Biochemist: How does the starting design, a 65-residue minibinder, sit on this DUF3227 domain-containing protein from Candidatus Bathyarchaeota?

Target: MLKRDFEKILLEAVDEGLSSLGESSKEAIYFHLDKNFNVKKHEIPDKIETFTGAVENIFGLGANFLEIAIMIQLHAKVSQRAKWHVSRDLTFTEYVTVAKQSLLHENKPKKANGMMAQCGEIMAKT

Starting design: NPEIDRIFDQDRIRRIRYAHADRRYPDDPEMREALARATENMLDMFGRLFSHMTPDQVRRLLRRV

Folding the sequences together gives this model.
């Protein structure tokens, strides 16, 4: 798996997470990321820490819900392509790092999926 | 589920997020509207998600971020 392939997968997860907020809201958020935080959509994978800070500024307290929505999407995409196990609570940026490692380095999990897998299955059914 | 409603207090989240939008975007009604819609869509999505989870699972999920 090339770095460019991970960046595409991450961008898809971000876009799908933002789409859960509504398309007009997603477009407004992308506009503000570009104009007020100097983060264009295609730059998000290379500026994930800046993206995270910008989202936290834009949403305030509720930014964690968007981060969870993105992590749910990212988990589903990684699980389609590699086996992985997340054994502890991670911040959003830590989660992105582990997802990147899993896609670049195949691992064999010993046990069932964690919380994000359960959330993804629930969301798919609703 | 009353325990989940205490953990995921939607009225408190609305109040906090709407106050933030008012302070942050006092001159941008389109952005305040976008944030309001994002808030309601988020609450609906997580309300549905949490209806399939135990309170401990909800607490753990909300602590991660």
């Amino acid at each position: 798996m090339l770095k460019r392939d991970f960046e595409k997968i991450l961008l898809e997860a971000v876009d799908e997470g933002l789409s859960s907020l509504g398309e007009s809201s997603k477009e407004a958020i992308y506009f503000h990321l570009d104009k007020n935080f100097n983060v264009k959509k295609h730059e998000i994978p290379d500026k994930i820490e800046t993206f995270t800070g910008a989202v936290e500024n834009i949403f305030g307290l509720g930014a964690n819900f968007l981060e969870i929505a993105i992590m749910i999407q990212l988990h589903a995409k990684v699980s389609q392509r590699a086996k992985w196990h997340v054994s502890r609570d991670l911040t959003f940026t830590e989660y992105v790092t582990v997802a990147k490692q899993s896609l670049l380095h195949e691992n064999k999990p010993k046990k069932a999926n964690g919380m994000m897998a359960q959330c993804g299955e629930i969301m798919a059914k609703t | 589920n009353p325990e989940i409603d205490r953990i995921f207090d939607q009225d408190r989240i609305r109040r906090i997020r709407y106050a933030h939008a008012d302070r942050r975007y006092p001159d941008d009604p389109e952005m305040r509207e976008a944030l309001a819609r994002a808030t309601e869509n988020m609450l609906d999505m997580f309300g549905r998600l949490f209806s399939h989870m135990t309170p401990d699972q909800v607490r753990r999920l909300l602590r991660r971020v």

Structural biologist: Binder Phe8, Ile13, Met42, Phe46 and Leu62 surround target Phe65, while binder His20 and Asn41 hydrogen-bond to the target's backbone. All structures and outcomes here are predicted, not measured.

Biochemist: The first step changes binder histidine 20 to tryptophan, alanine 38 to leucine, asparagine 41 to aspartate and leucine 61 to phenylalanine. What happens?

Structural biologist: Predicted binding is far weaker, with no reliable pose. His20's hydrogen bonds to target Asn57 and Ile58 may be hard for tryptophan to reproduce, though any of the four could be responsible.

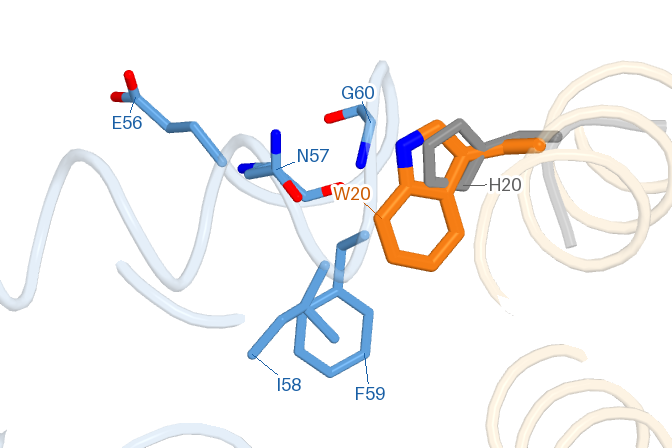
Histidine 20 to tryptophan near target Asn57 and Ile58, with the old side chain gray, the new orange and target residues blue. Only one of the repeated predictions is pictured each time, with dashes for its possible hydrogen bonds; some don't hold up in repeat predictions, and the text doesn't count them.

Biochemist: Back at the start, what about phenylalanine 46 to tryptophan and arginine 48 to tyrosine?

Structural biologist: The pair is predicted to be very damaging, leaving placement uncertain. Phe46 lies against target Phe65 and Ile68, where a larger ring may not fit.

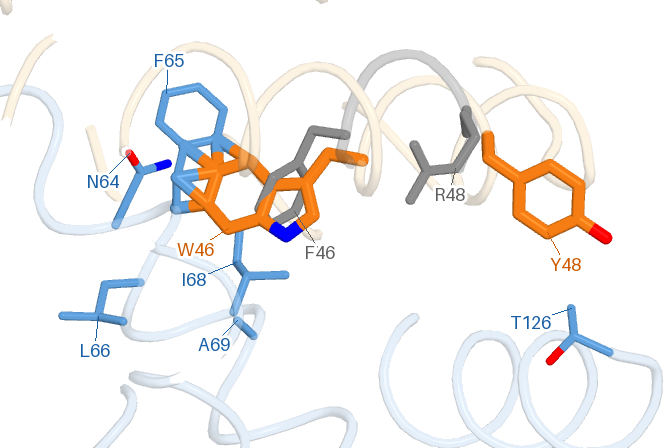
Phenylalanine 46 to tryptophan and arginine 48 to tyrosine, with target Phe65, Ile68 and Thr126.

Biochemist: And isoleucine 16 to glutamate with leucine 49 to methionine?

Structural biologist: The predicted effect is positive, making this the best design so far and the base for what follows. Position 16 gives up target Leu61, while position 49 trades target Cys119 and Ile122 for Ile72, perhaps through methionine's flexible reach.

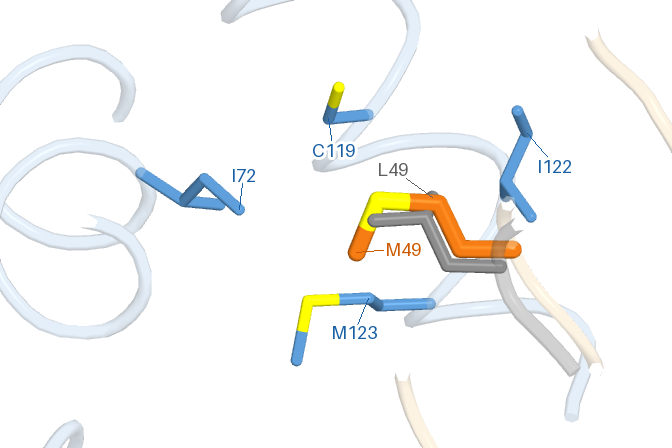
Leucine 49 to methionine, with target Ile72, Cys119 and Ile122.

Biochemist: Alanine 38 to serine and phenylalanine 46 to tyrosine?

Structural biologist: Predicted binding is much weaker, and the pose is unresolved. Both add hydroxyls at nonpolar contacts, with target Leu21 and Phe65 respectively, where burying them may be costly.

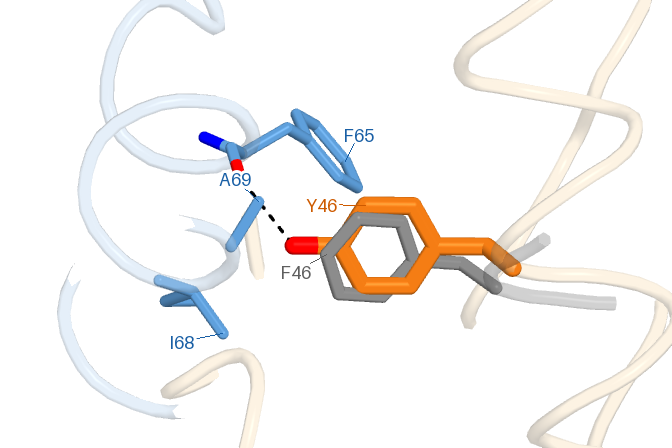
Phenylalanine 46 to tyrosine, with target Phe65 and Ile68.

Biochemist: What of alanine 38 to proline and valine 65 to phenylalanine?

Structural biologist: The predicted effect is strongly negative, with no dependable placement. Proline may distort the helix facing target Leu21, or phenylalanine may crowd valine's spot beside target Asn64.

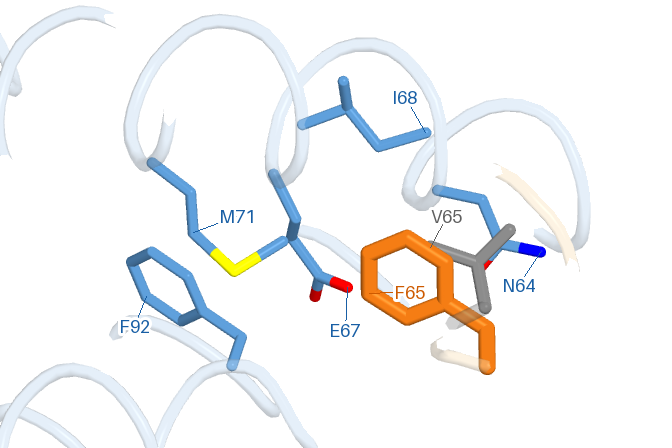
Valine 65 to phenylalanine, with target Asn64 and Ile68.

Biochemist: Histidine 52 to methionine and arginine 60 to valine?

Structural biologist: This step is predicted to be very damaging. Valine loses arginine's salt bridge to target Asp89 and hydrogen bond to target Ser87, a plausible cause, since neither residue at 52 makes lasting contact.

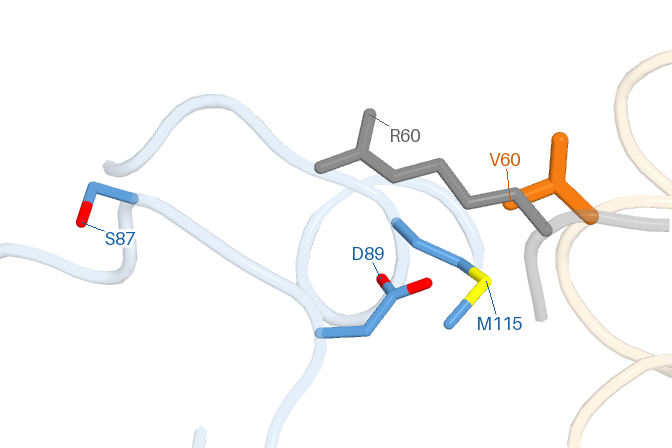
Arginine 60 to valine, with target Ser87 and Asp89.

Biochemist: How does leucine 62 to phenylalanine fare?

Structural biologist: Predicted binding is stronger, and the substitution is kept. Both residues touch target Phe65, but two aromatic rings may pack better. Binder Arg17 also gains contact with target Leu61.

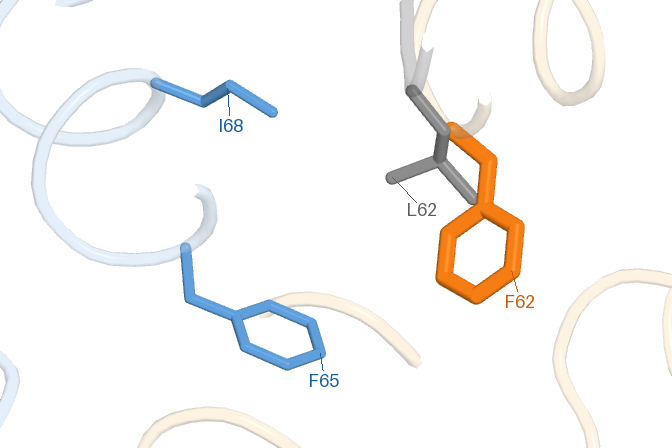
Leucine 62 to phenylalanine, with target Phe65 and Ile68.

Biochemist: Next come histidine 20 to arginine, methionine 31 to isoleucine, arginine 64 to alanine and valine 65 to alanine.

Structural biologist: The predicted effect is sharply negative, and no clear pose emerges. The short alanines may sacrifice the tail's contacts with target Leu90 and Phe65, and arginine may not suit histidine's place against target Phe59.

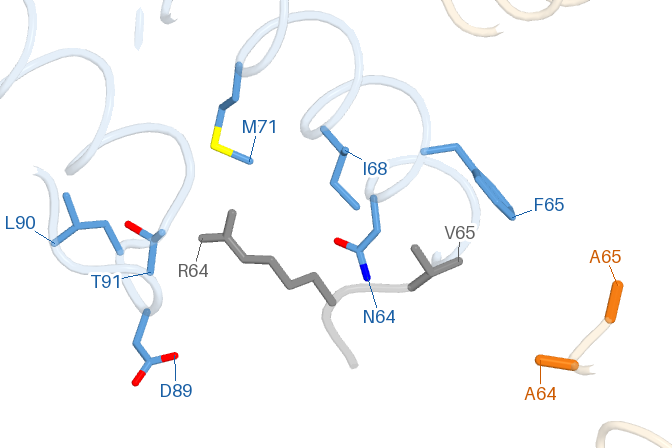
Arginine 64 and valine 65 to alanine, with target Asn64, Phe65 and Leu90.

Biochemist: Arginine 24 to lysine, tyrosine 25 to phenylalanine, leucine 35 to tryptophan and phenylalanine 46 to methionine?

Structural biologist: Together they are predicted to be highly damaging. Arg24's hydrogen bonds to target Asn57 and Leu35's fit against target Phe59 are at stake, but without a trustworthy pose the cause stays open.

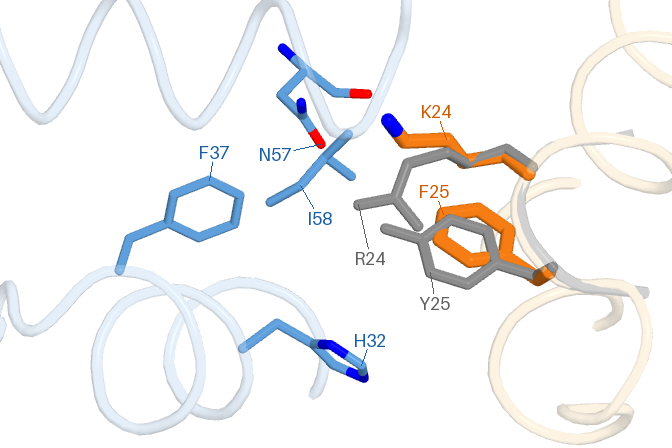
Arginine 24 to lysine and tyrosine 25 to phenylalanine, with target His32 and Asn57.

Biochemist: Histidine 20 to tyrosine, methionine 42 to lysine, phenylalanine 46 to isoleucine and arginine 63 to tyrosine?

Structural biologist: Predicted binding is far weaker, with placement uncertain. Met42 nestles among target Leu21, Phe65 and Leu66, probably a poor home for a charge, and tyrosine cannot keep Arg63's salt bridge to target Asp89.

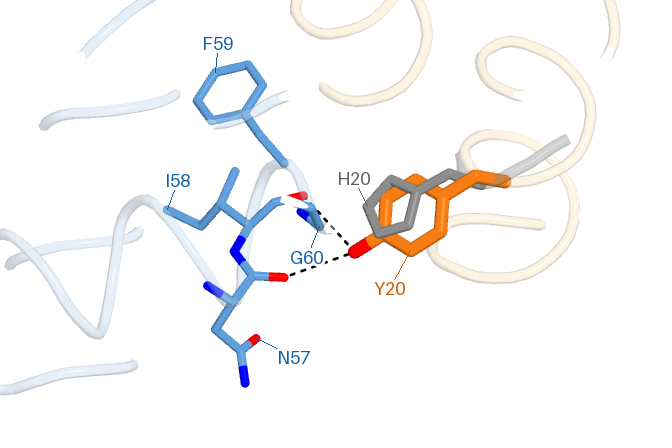
Histidine 20 to tyrosine, with target Ile58 and Phe59.

Biochemist: What about phenylalanine 8 to tryptophan, aspartate 28 to leucine, phenylalanine 62 to arginine and arginine 63 to lysine?

Structural biologist: The predicted effect is very negative, without a settled pose. Both phenylalanines touch target Phe65, so extra bulk or charge may disrupt that cluster. Asp28 only grazes target His32.

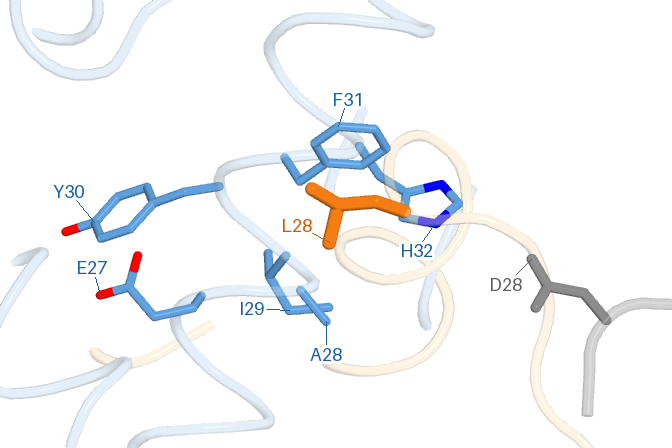
Aspartate 28 to leucine, with target Ala28 and His32.

Biochemist: Arginine 17 to lysine and arginine 60 to glutamine?

Structural biologist: Much weaker binding is predicted, with no reliable arrangement. Arg17 hydrogen-bonds to the backbone of target Phe59, and Arg60 rests against target Arg88. The shorter replacements may fit less well, though these contacts hardly explain so large a loss.

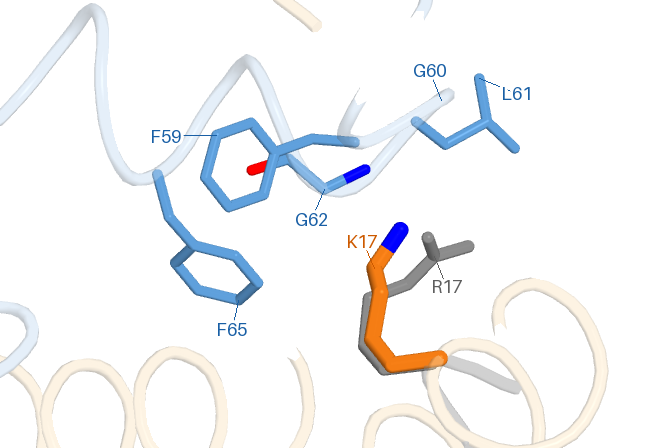
Arginine 17 to lysine, with target Phe59, Leu61 and Gly62.

Biochemist: And arginine 17 to methionine with arginine 37 to tyrosine?

Structural biologist: This is predicted to be advantageous, and both carry forward. Met17 drops the hydrogen bond but still lies against target Leu61 and Gly62, suggesting nonpolar packing suffices. Tyr37 meets target Gly22, whereas arginine only skims the surface.

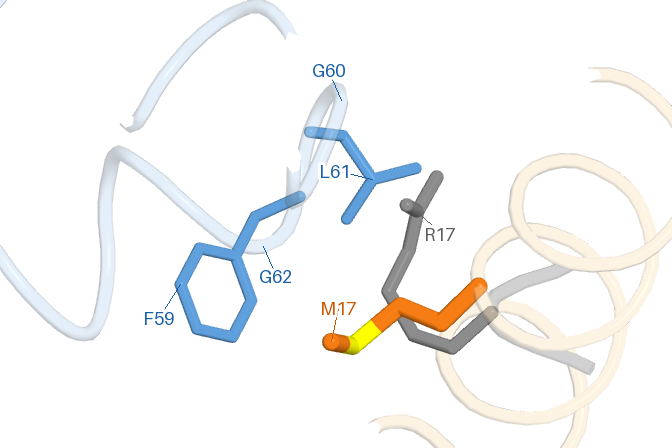
Arginine 17 to methionine, with target Leu61 and Gly62.

Biochemist: Asparagine 41 to arginine and methionine 45 to arginine?

Structural biologist: Predicted binding is weaker. Position 41's hydrogen bond shifts along the target backbone from Leu21 to Ser20, and Arg45 adds bonds to target Met123 and Thr126. These may not repay the cost of partly burying two charges.

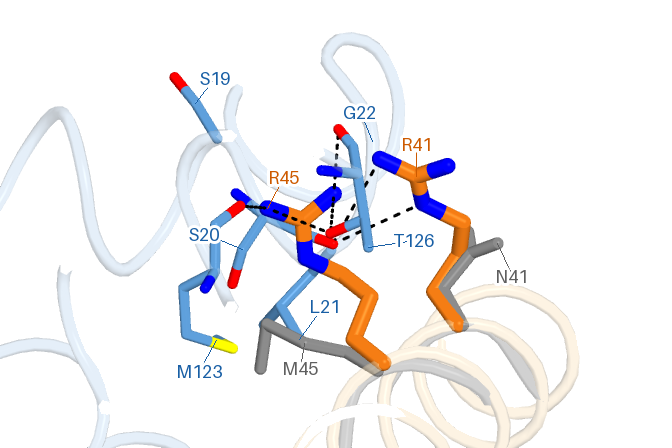
Asparagine 41 and methionine 45 to arginine, with target Ser20, Leu21 and Met123.

Biochemist: Arginine 24 to glutamine, alanine 34 to valine, serine 51 to alanine and phenylalanine 62 to leucine?

Structural biologist: The predicted effect is positive, so all four join the best design so far. The larger Val34 adds packing against target Ser25 and Ala28, and Gln24 bonds to target Asn57's backbone as well as its side chain. The restored Leu62 keeps target Phe65 but loses Ile68, and position 51 has no stable partner. No single substitution can take the credit.

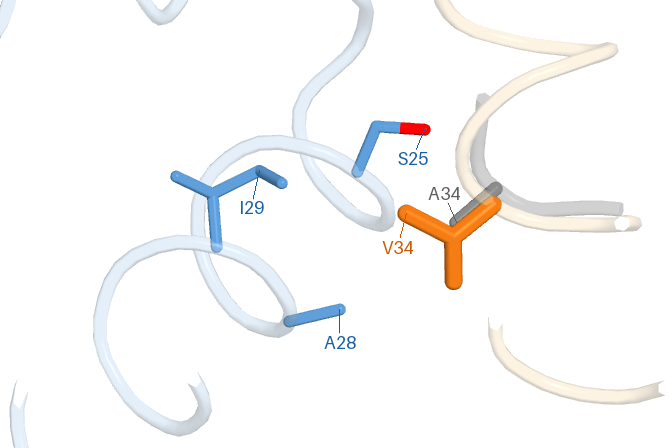
Alanine 34 to valine, with target Ser25 and Ala28.

Biochemist: Phenylalanine 8 to methionine and leucine 61 to aspartate?

Structural biologist: They are predicted to be severely damaging. Met8 loses target Phe65, and Asp61 exchanges packing with target Ile68 and Ile72 for a salt bridge to target Arg88, apparently poor compensation.

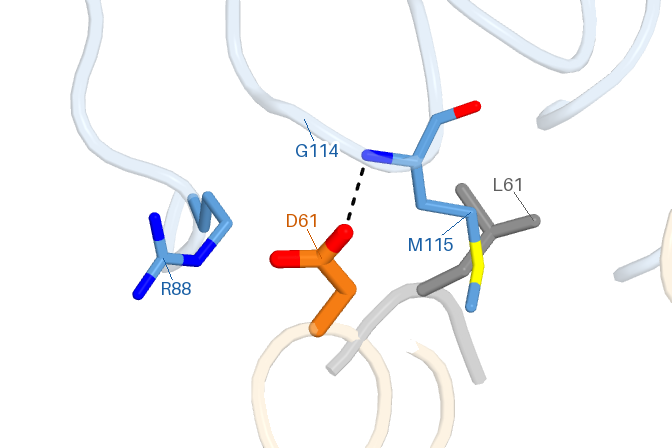
Leucine 61 to aspartate, with target Arg88.

Biochemist: Glutamate 16 to lysine, glutamine 24 to glutamate, methionine 42 to serine and leucine 62 to lysine?

Structural biologist: Far weaker binding is predicted. Lys16 still touches target Leu61, but Glu24 loses target Asn57, the small Ser42 loses target Leu21, and Lys62 leaves target Phe65. Polar and nonpolar losses probably add up.

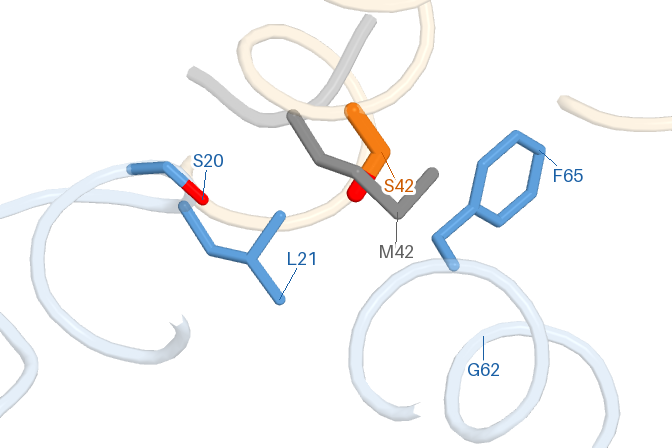
Methionine 42 to serine, with target Leu21 and Phe65.

Biochemist: Glutamate 16 to glutamine, methionine 31 to valine, asparagine 41 to aspartate and phenylalanine 46 to aspartate?

Structural biologist: The predicted effect is heavily negative, leaving the pose undefined. Asp46 would put a charge against target Phe65 and Ile68, and Asp41 lacks the amide that likely donates a hydrogen bond to target Leu21.

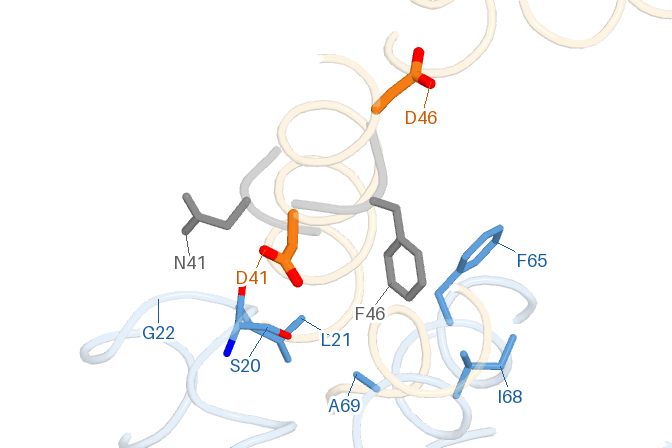
Asparagine 41 and phenylalanine 46 to aspartate, with target Leu21, Phe65 and Ile68.

Biochemist: Methionine 17 to leucine?

Structural biologist: It is predicted to be tolerated, with essentially no change, so methionine stays. Leucine also contacts target Leu61 and Gly62, suggesting either nonpolar side chain serves.

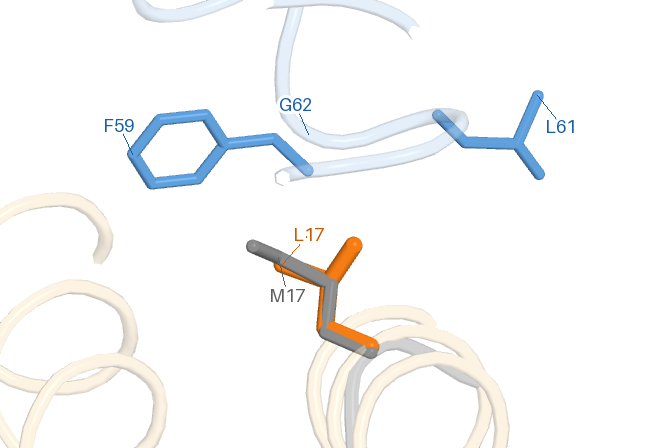
Methionine 17 to leucine, with target Leu61 and Gly62.

Biochemist: Which design is best overall?

Structural biologist: The one carrying Glu16, Met17, Gln24, Val34, Tyr37, Met49 and Ala51, whose predicted binding is far stronger than the starting design's.

Final design: NPEIDRIFDQDRIRREMYAHADRQYPDDPEMREVLAYATENMLDMFGRMFAHMTPDQVRRLLRRV

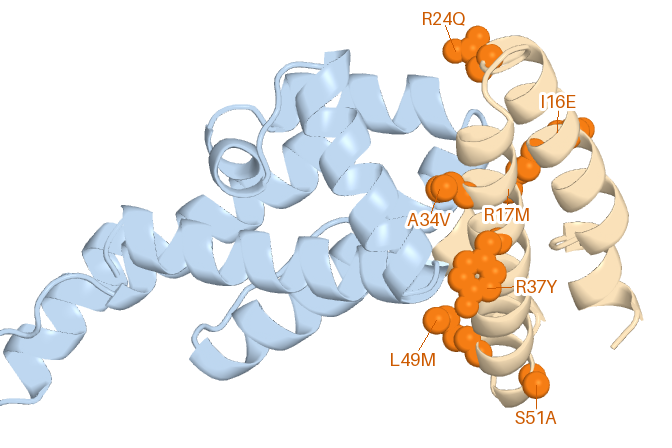
The final complex, with the target pale blue, the binder pale orange and side chains that differ from the start as orange spheres.

Biochemist: So what does this target want from a binder?

Structural biologist: The predictions favor a nonpolar cluster around target Phe65, Ile68 and Ile72, supplied by binder Phe8, Ile13, Met42, Phe46, Met49, Leu61 and leucine or phenylalanine at 62. Nearby, they favor methionine or leucine at binder position 17, valine at 34 and a small alanine at 38. Binder His20, Gln24 and Asn41 provide hydrogen bonds to the target's backbone.

They disfavor charges within the cluster, and every step replacing binder His20, Ala38 or Phe46 is predicted to be very damaging. Those substitutions always come with others, so keeping these three is a cautious inference.